# Designing a minibinder against retinol dehydrogenase 8

The binder covers a mostly helical surface near the C-terminus of retinol dehydrogenase 8, where hydrophobic side chains lie among polar and charged ones. The structures and outcomes here come from a structural model and remain unverified by experiment.

Target sequence: MIGPVESQSVAAMKGLFDTNFFGLVRLVREIFPDMKRRRRGHIVVMSSVLGLQGLIFNDIYSASKFAVEGFCESLALQALKFGVNISLIEPGPVVTEFERKLYEEAASMDLSAVDQETLDIFQGFYMAYSKDVFMVLGQSPDEVAEHTAKVIMVEKPPFRYQTNSLYTPMTTLKHADPTGNLPLNAFHQMVFQHDRLFKASLSLLKMLQWRKRRDVSYNKSP

Starting binder, an 88-residue minibinder: MSEEELGDKIADIYLEDSPEDAKLNPELEEEIREASRKFFKEVKEVFEELDESDDDDDPEVLREAYIRIANLFFIWFVELTAKLQRNR

Backbone model:
């Protein structure tokens, strides 16, 4: 679920929460009492870096992942008493069929309630460059699965595991500034004040990726 | 083009879009230029490490390098944002 909040129904928002948050809660209610009785278990939860830092036009999705983060933090305090581990897997963008469906849904979205300035930002900036972010900076589902498997298999699993180190400075900044102003202003300025610089940097990374892939493929033979 | 020349060019772009009172502060402008030159020095180091690596054809090695450069850019941008905030 992406896009201007005024173009999305509360019914759809409740559906997202039911899947992303209450689905987890229902499962935990079923399995956690037995894990406590056995004094062993490992609950591995798919979250997101957007459960730690909101992103423009991801308001409801991020809210649902923040709820997952809060629930798991609270539960983990109790779980440790009983020898039960909880791990949050926090990927960034993942290149999936869901990405394609998100763009299809956004393209057919009723935007009649949205002012022109917001439309320009959503369509001209967000939709225009989000595919490039996924293609340049995203991970495959297989990569995320490999990282998740490592967390499942280790003897002393971490509470948080970010599968993509690209997002580590972002989430570190969020925790380091108790006012919240610096991450808010940095992202605001990147989107609105310095959008030319952001676009240029993304284009450069695309060119560097494409050129290095080509050079490796054609220049491996001496 | 040297990393100093690239640093000055990216600083020019940043300053062009910055608030006017920031453009009139020579000390702040020099801090921005120094941080921008440092950014490109660090980017150059990433490329040097990649060129010296026998593993530079591994997709994972290439992806790690691009992640490092993107992280350097983010840190540079946040540092500049913080400098502007303190001077307002």
């Amino acid at each position: 679920m992406i896009g201007p909040v005024e173009s999305q129904s509360v019914a759809a928002m409740k559906g997202l929460f039911d899947t992303n948050f209450f689905g987890l809660v229902r499962l935990v209610r079923e399995i956690f009492p037995d894990m406590k009785r056995r004094r062993r278990g490992h609950i591995v939860v798919m979250s997101s870096v957007l459960g730690l830092q909101g992103l423009i036009f991801n308001d409801i999705y991020s809210a649902s992942k923040f709820a997952v983060e809060g629930f798991c933090e609270s539960l983990a305090l109790q779980a440790l008493k009983f020898g039960v581990n909880i791990s949050l897997i926090e990927p960034g963008p993942v290149v999936t069929e869901f990405e394609r469906k998100l763009y299809e849904e956004a393209a057919s979205m009723d935007l009649s309630a949205v002012d022109q300035e917001t439309l320009d930002i959503f369509q001209g900036f967000y939709m225009a460059y989000s595919k490039d972010v996924f293609m340049v900076l995203g991970q495959s589902p297989d990569e995320v699965a490999e990282h998740t498997a490592k967390v499942i298999m280790v003897e002393k699993p971490p509470f948080r595991y970010q599968t993509n180190s690209l997002y580590t400075p972002m989430t570190t900044l969020k925790h380091a500034d108790p006012t919240g102003n610096l991450p808010l202003n940095a992202f605001h300025q990147m989107v609105f004040q310095h959008d030319r610089l952001f676009k240029a940097s993304l284009s450069l990374l695309k060119m560097l990726q494409w050129r290095k892939r080509r050079d490796v493929s054609y220049n491996k033979s001496p | 083009m040297s990393e100093e020349e690239l640093g000055d060019k990216i600083a020019d772009i940043y300053l062009e879009d910055s608030p006017e009172d920031a453009k009139l502060n020579p000390e702040l402008e020099e801090e921005i230029r120094e941080a921008s030159r440092k950014f490109f020095k660090e980017v150059k180091e990433v490329f040097e490490e990649l060129d010296e690596s026998d593993d530079d054809d591994d997709p994972e090695v290439l992806r790690e390098a691009y992640i490092r450069i993107a992280n350097l850019f983010f840190i540079w941008f946040v540092e500049l944002t913080a400098k502007l905030q303190r001077n307002r």

The binder's helix 4 makes most of the starting contacts, while its helix 1 meets target residues Q193 to L197. Each variant is compared with the parent, the best design so far. Substitutions always refer to the binder.

## Helix 4 and its flanks

Is a variant with D57->Y, R63->Q and N71->Q a stronger binder, a weaker one, or unchanged? Stronger, by prediction, and it becomes the parent. Q63 gives up the arginine's salt bridge to target E143 and hydrogen bond to the target's G138 backbone. Q71 keeps the asparagine's hydrogen bond to the target's S165 backbone and its packing on L166 and P169, where binder I75 now joins it. Y57 makes no steady contact. These contacts do not clearly explain the gain.

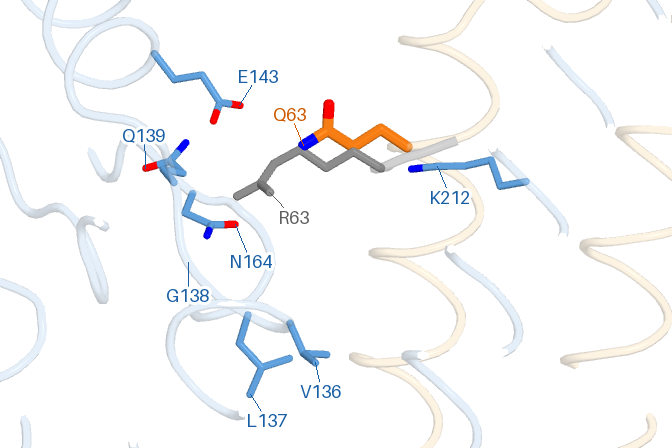
R63->Q near target G138, E143 and K212, with the old side chain gray, the new one orange and target residues blue. Dashes in these pictures mark polar contacts in a single prediction; the text goes by what most predictions agree on, which may be fewer bonds.

Should D56->T, I67->Q and I75->L together bind worse than the parent? Yes, the model expects worse. Q67 trades packing on target L166 for a hydrogen bond to N164. T56 stays clear of the target and L75 still meets target P169, so the lost hydrophobic contact is the likeliest cause.

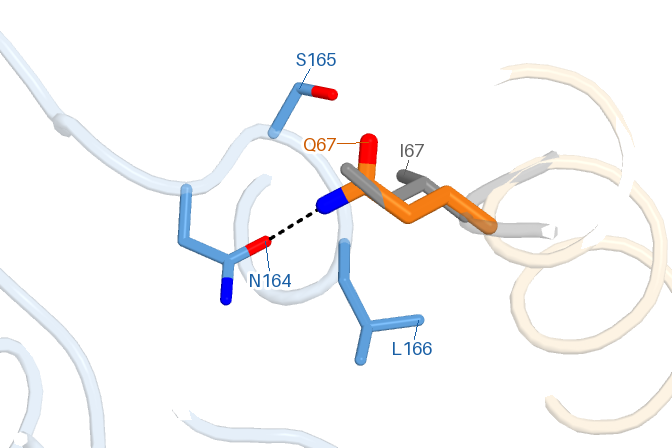
I67->Q beside target N164, S165 and L166.

Does combining I13->E, I67->V and F77->W hurt binding? Yes, predicted binding suffers. E13 exchanges packing on target L197 for a salt bridge to R196, and the shorter V67 only grazes target L166. W77 hydrogen-bonds to the target's A186 backbone and reaches L197 and F198, but leaves Q189. The new polar bonds may not repay the lost packing.

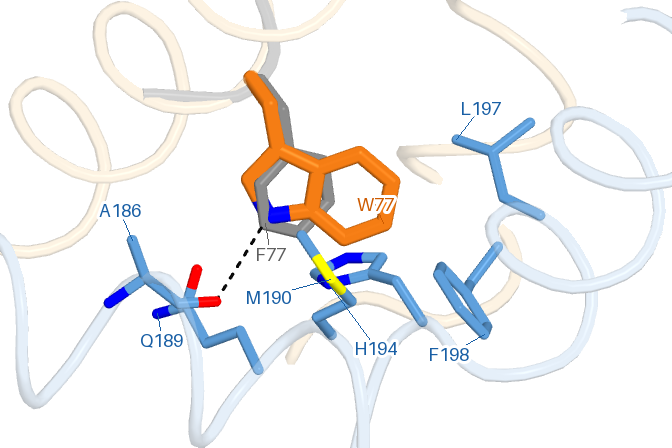
F77->W among target A186, M190, H194, L197 and F198.

Where do Y57->M and V78->L fall: stronger, weaker or unchanged? Weaker, in the model. M57 merely brushes target D215. L78 keeps target L173 and swaps L182 for M170, while binder F74 loses P169 and L173 and binder A82 loses L182. The larger leucine may crowd its neighbours out of place.

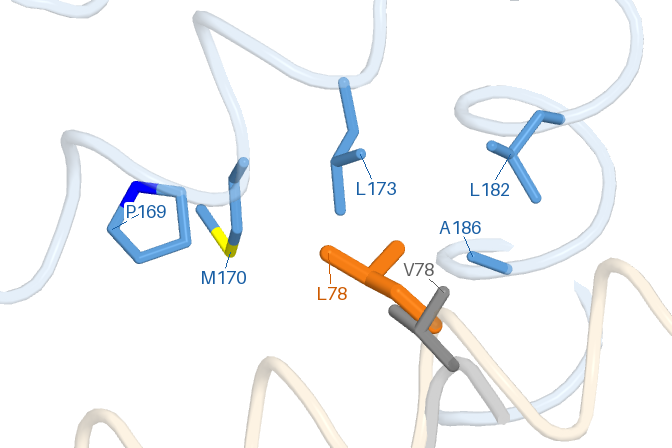
V78->L near target M170, L173 and L182.

## The aromatic contacts and their neighbours

Would Y14->F, Y66->A and F77->I bind worse than the parent? Yes, the prediction is worse. F14 preserves the contacts with target H194 and L197. However, A66 is too short to pack as tyrosine does on target L205 and Q209, and I77 holds only A186, losing Q189, M190 and H194. Either smaller side chain could leave the interface underfilled.

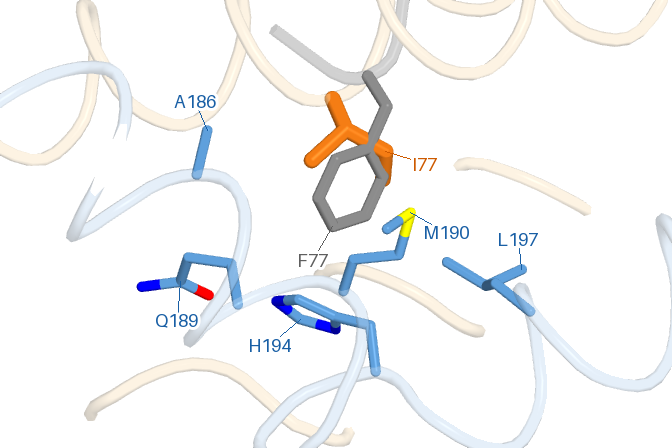
F77->I facing target A186, Q189, M190 and H194.

Is there a cost to making I67->V, Q71->M and F73->L together? Yes, computed binding weakens. V67 still packs on target L166, and L73 adds target L205 to S201. M71 cannot supply the hydrogen bond to the target's S165 backbone, and it leaves L166. Binder F74 and I75 also lose packing, so the missing bond is only one plausible cause.

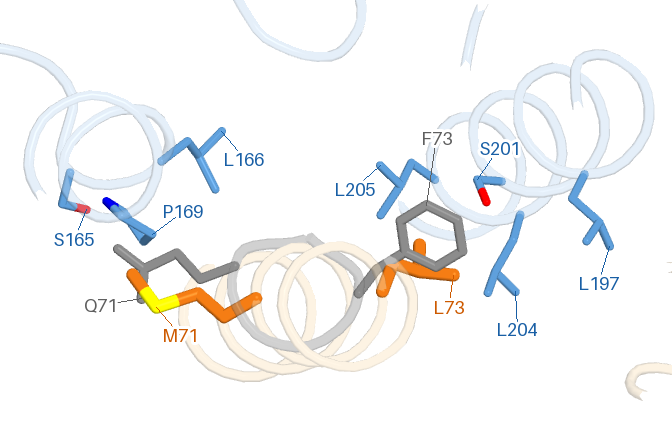
Q71->M and F73->L with target S165, P169, S201 and L205.

Do D56->P, Q63->R and Y66->I make the binder stronger, weaker or neither? Neither: predicted binding is about the same, and the parent stays. R63 restores the bonds to target G138 and E143, while P56 makes no steady contact. I66 keeps target Q209 and moves from L205 to L208, which binder F47 also reaches. A restored salt bridge need not improve a design, although opposing effects could cancel here.

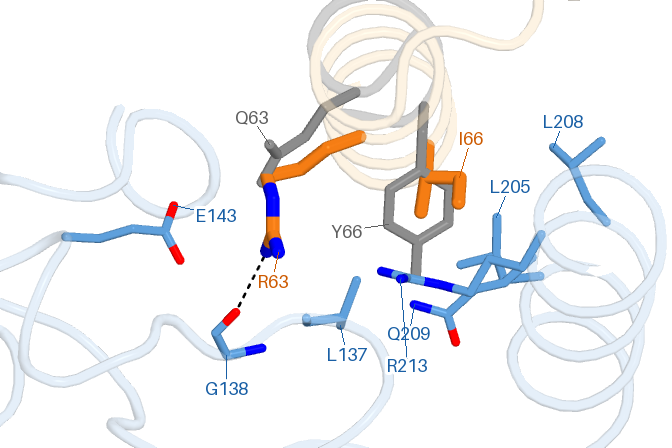
Y66->I and Q63->R near target G138, E143, L208 and Q209.

Should a variant carrying Y57->Q, F74->M and F77->Q fall behind the parent? Yes, it is expected to bind worse. F74 fills a hydrophobic patch of target P169, M170, L173 and F187, whereas M74 meets only L166. Q77 retains just target M190, and Q57 has no steady partner. Losing both broad rings probably explains the decline.

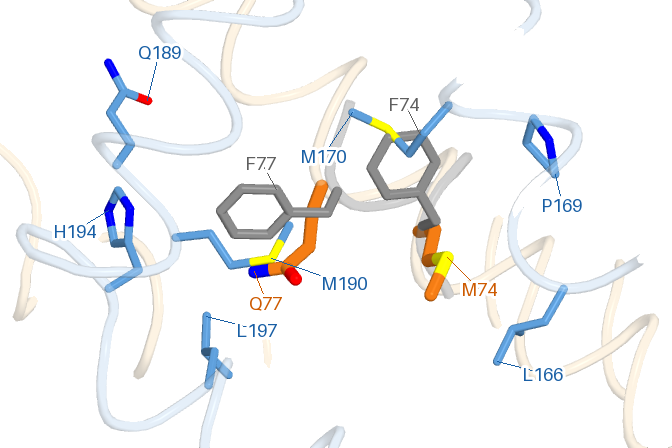
F74->M and F77->Q near target L166, P169, M170 and M190.

Do E16->Y, I67->Y and V78->L harm binding? Yes, predicted binding is far worse, and the model cannot place the binder reliably. Tyrosine cannot reproduce E16's salt bridge to target R196, and a ring may be too bulky where I67 meets target L166. Without a dependable structure, both explanations remain guesses.

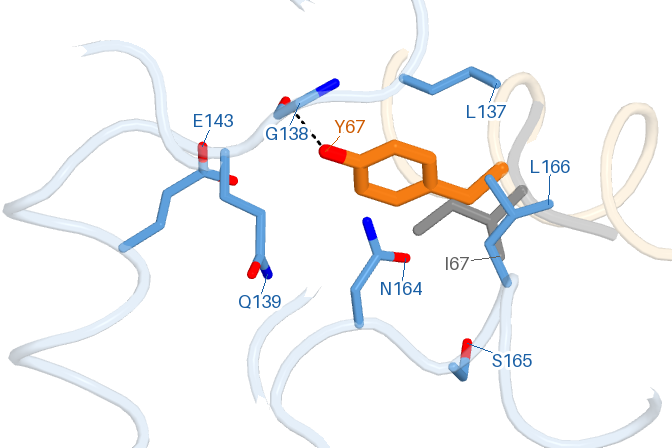
I67->Y with target L137, N164, S165 and L166.

How do Y66->F and Q71->H sort: stronger, weaker or no change? Weaker, as modelled. F66 keeps target L205 and Q209 and adds V136. H71 hydrogen-bonds to the target backbone at both S165 and L166. Yet binder I67 loses L166 and binder I75 loses P169, so the rigid histidine may gain its extra bond at the expense of nearby packing.

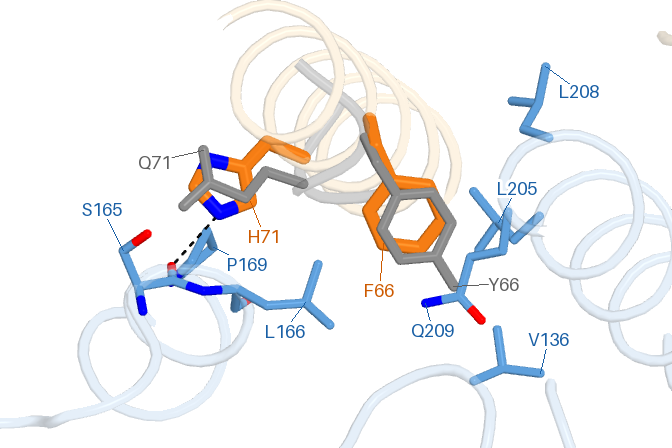
Y66->F and Q71->H near target V136, S165, L166 and L205.

## The edges of the interface

Would Y66->I with L84->D bind worse than the parent? No, it is predicted to bind better, and it becomes the parent. I66 keeps the tyrosine's contacts with target L205 and Q209. Around it, binder F47 gains target L208, I67 gains L137, and Q63 hydrogen-bonds to the V136 backbone, suggesting that a compact side chain lets the surfaces settle together. D84 only skims target Q189, where the leucine had no steady contact. Y66->I also appeared in a neutral variant, so it cannot take sole credit.

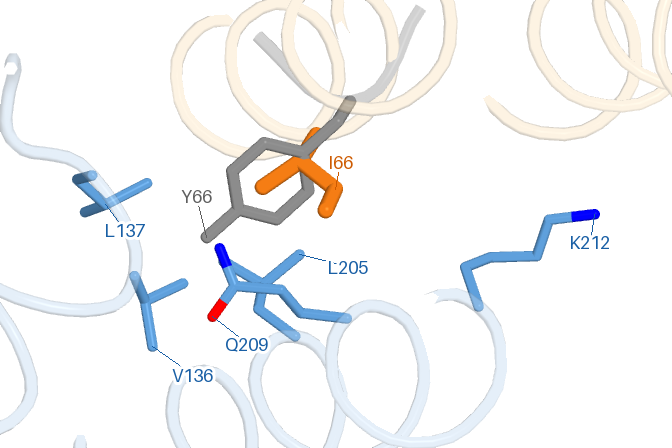
Y66->I among target V136, L137, L205 and Q209.

Does adding E20->P, D56->P and L62->V hurt? No, the model says it helps, and this variant becomes the parent. V62 packs on target L208 and R211 as well as the leucine's partner, K212. Binder L50 packs on R211 and D51 forms a salt bridge to it, although V78 and T81 lose target L182. P56 just grazes R211 and P20 has no steady contact. The prolines may stiffen the binder, but their share of the gain is unknown.

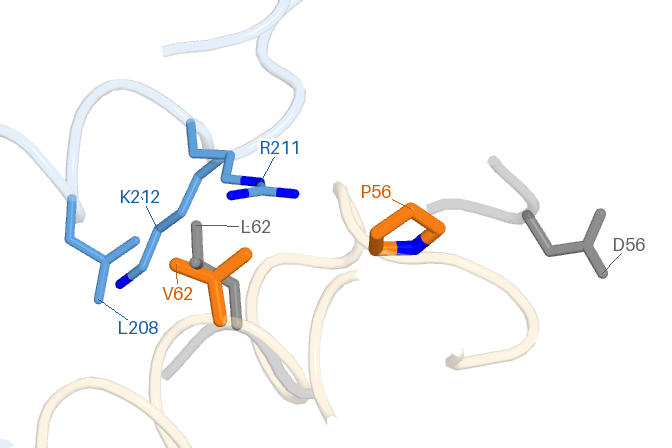
L62->V and D56->P beside target L208, R211 and K212.

Stronger, weaker or unchanged: what follows from E45->R and F74->Y? Predicted binding is essentially unchanged, so the parent stays. Position 45 has no steady contact either way. Y74 covers the same target residues as phenylalanine, P169, M170, L173 and F187, suggesting that the ring matters and the hydroxyl is tolerated.

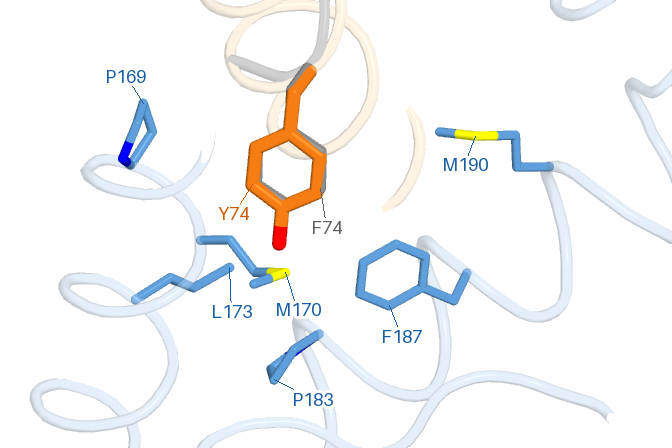
F74->Y against target P169, M170, L173 and F187.

Should E30->A, E45->R and A82->L bind worse than the parent? No, the model rates them about the same, and none is carried forward. A30 and R45 stay off the target. L82 packs on target L182, which alanine scarcely reaches, and binder V78 and T81 regain it too. Meanwhile binder T81 loses target Q189 and D17 loses its packing on R196, perhaps offsetting the gain.

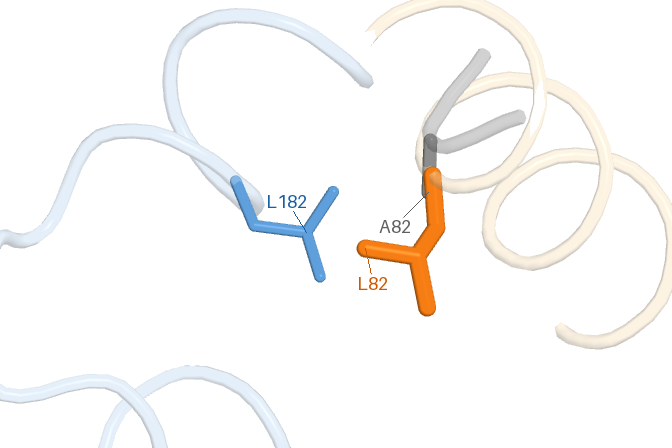
A82->L beside target L182.

Does binding suffer with Y14->Q, Y57->R and F74->R? Yes, it is predicted to be far worse, with no trustworthy bound structure. In the parent, Y14 packs on target H194 and L197, and Y57 now lies against target R211 and R213. R57 would bring like charges together, while R74 would push a charge into a hydrophobic patch. Any of the three substitutions could contribute.

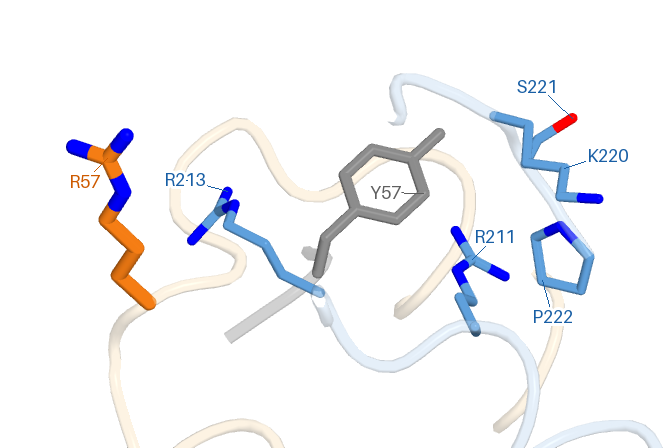
Y57->R laid onto the parent's pose, near target R211 and R213.

## The resulting complex

The best design carries E20->P, D56->P, D57->Y, L62->V, R63->Q, Y66->I, N71->Q and L84->D. It is predicted to bind far better than the starting design, with a confidently modelled interface.

Its sequence: MSEEELGDKIADIYLEDSPPDAKLNPELEEEIREASRKFFKEVKEVFEELDESDDPYDPEVVQEAIIRIAQLFFIWFVELTAKDQRNR

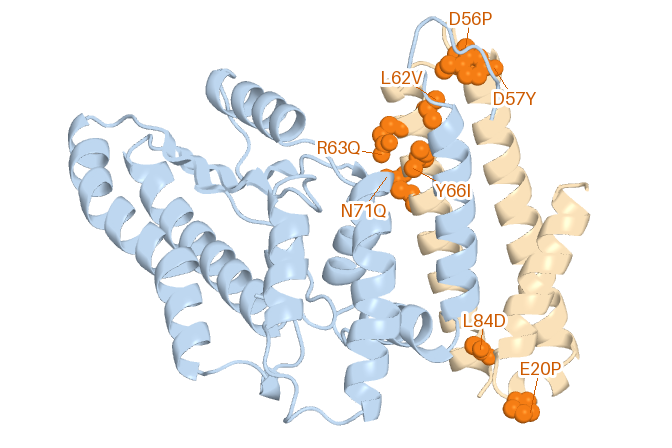
The final complex, with the target pale blue, the binder pale orange and side chains that differ from the start as orange spheres.

## What this surface asks of a binder

The predictions favor a hydrophobic core along binder helix 4: phenylalanine or tyrosine at 74 over target P169, M170, L173 and F187, and phenylalanine at 77 against A186, Q189, M190 and H194. Around these rings they favor compact, branched side chains in V62, I66, I67 and V78, with Q71 bonding to the target's S165 backbone.

At one edge, the favored design packs binder I10, I13 and Y14 on target L197 and pairs E16 and D17 with R196. At the other, binder D51 and D55 form salt bridges to target R211 and R213, with Y57 packed against both arginines.

The predictions argue against losing the ring at 74, replacing F77 or I67, enlarging V78, cutting position 66 back to alanine, or trading packing for an extra polar bond. Because every variant combines substitutions, these preferences for individual positions remain inferences.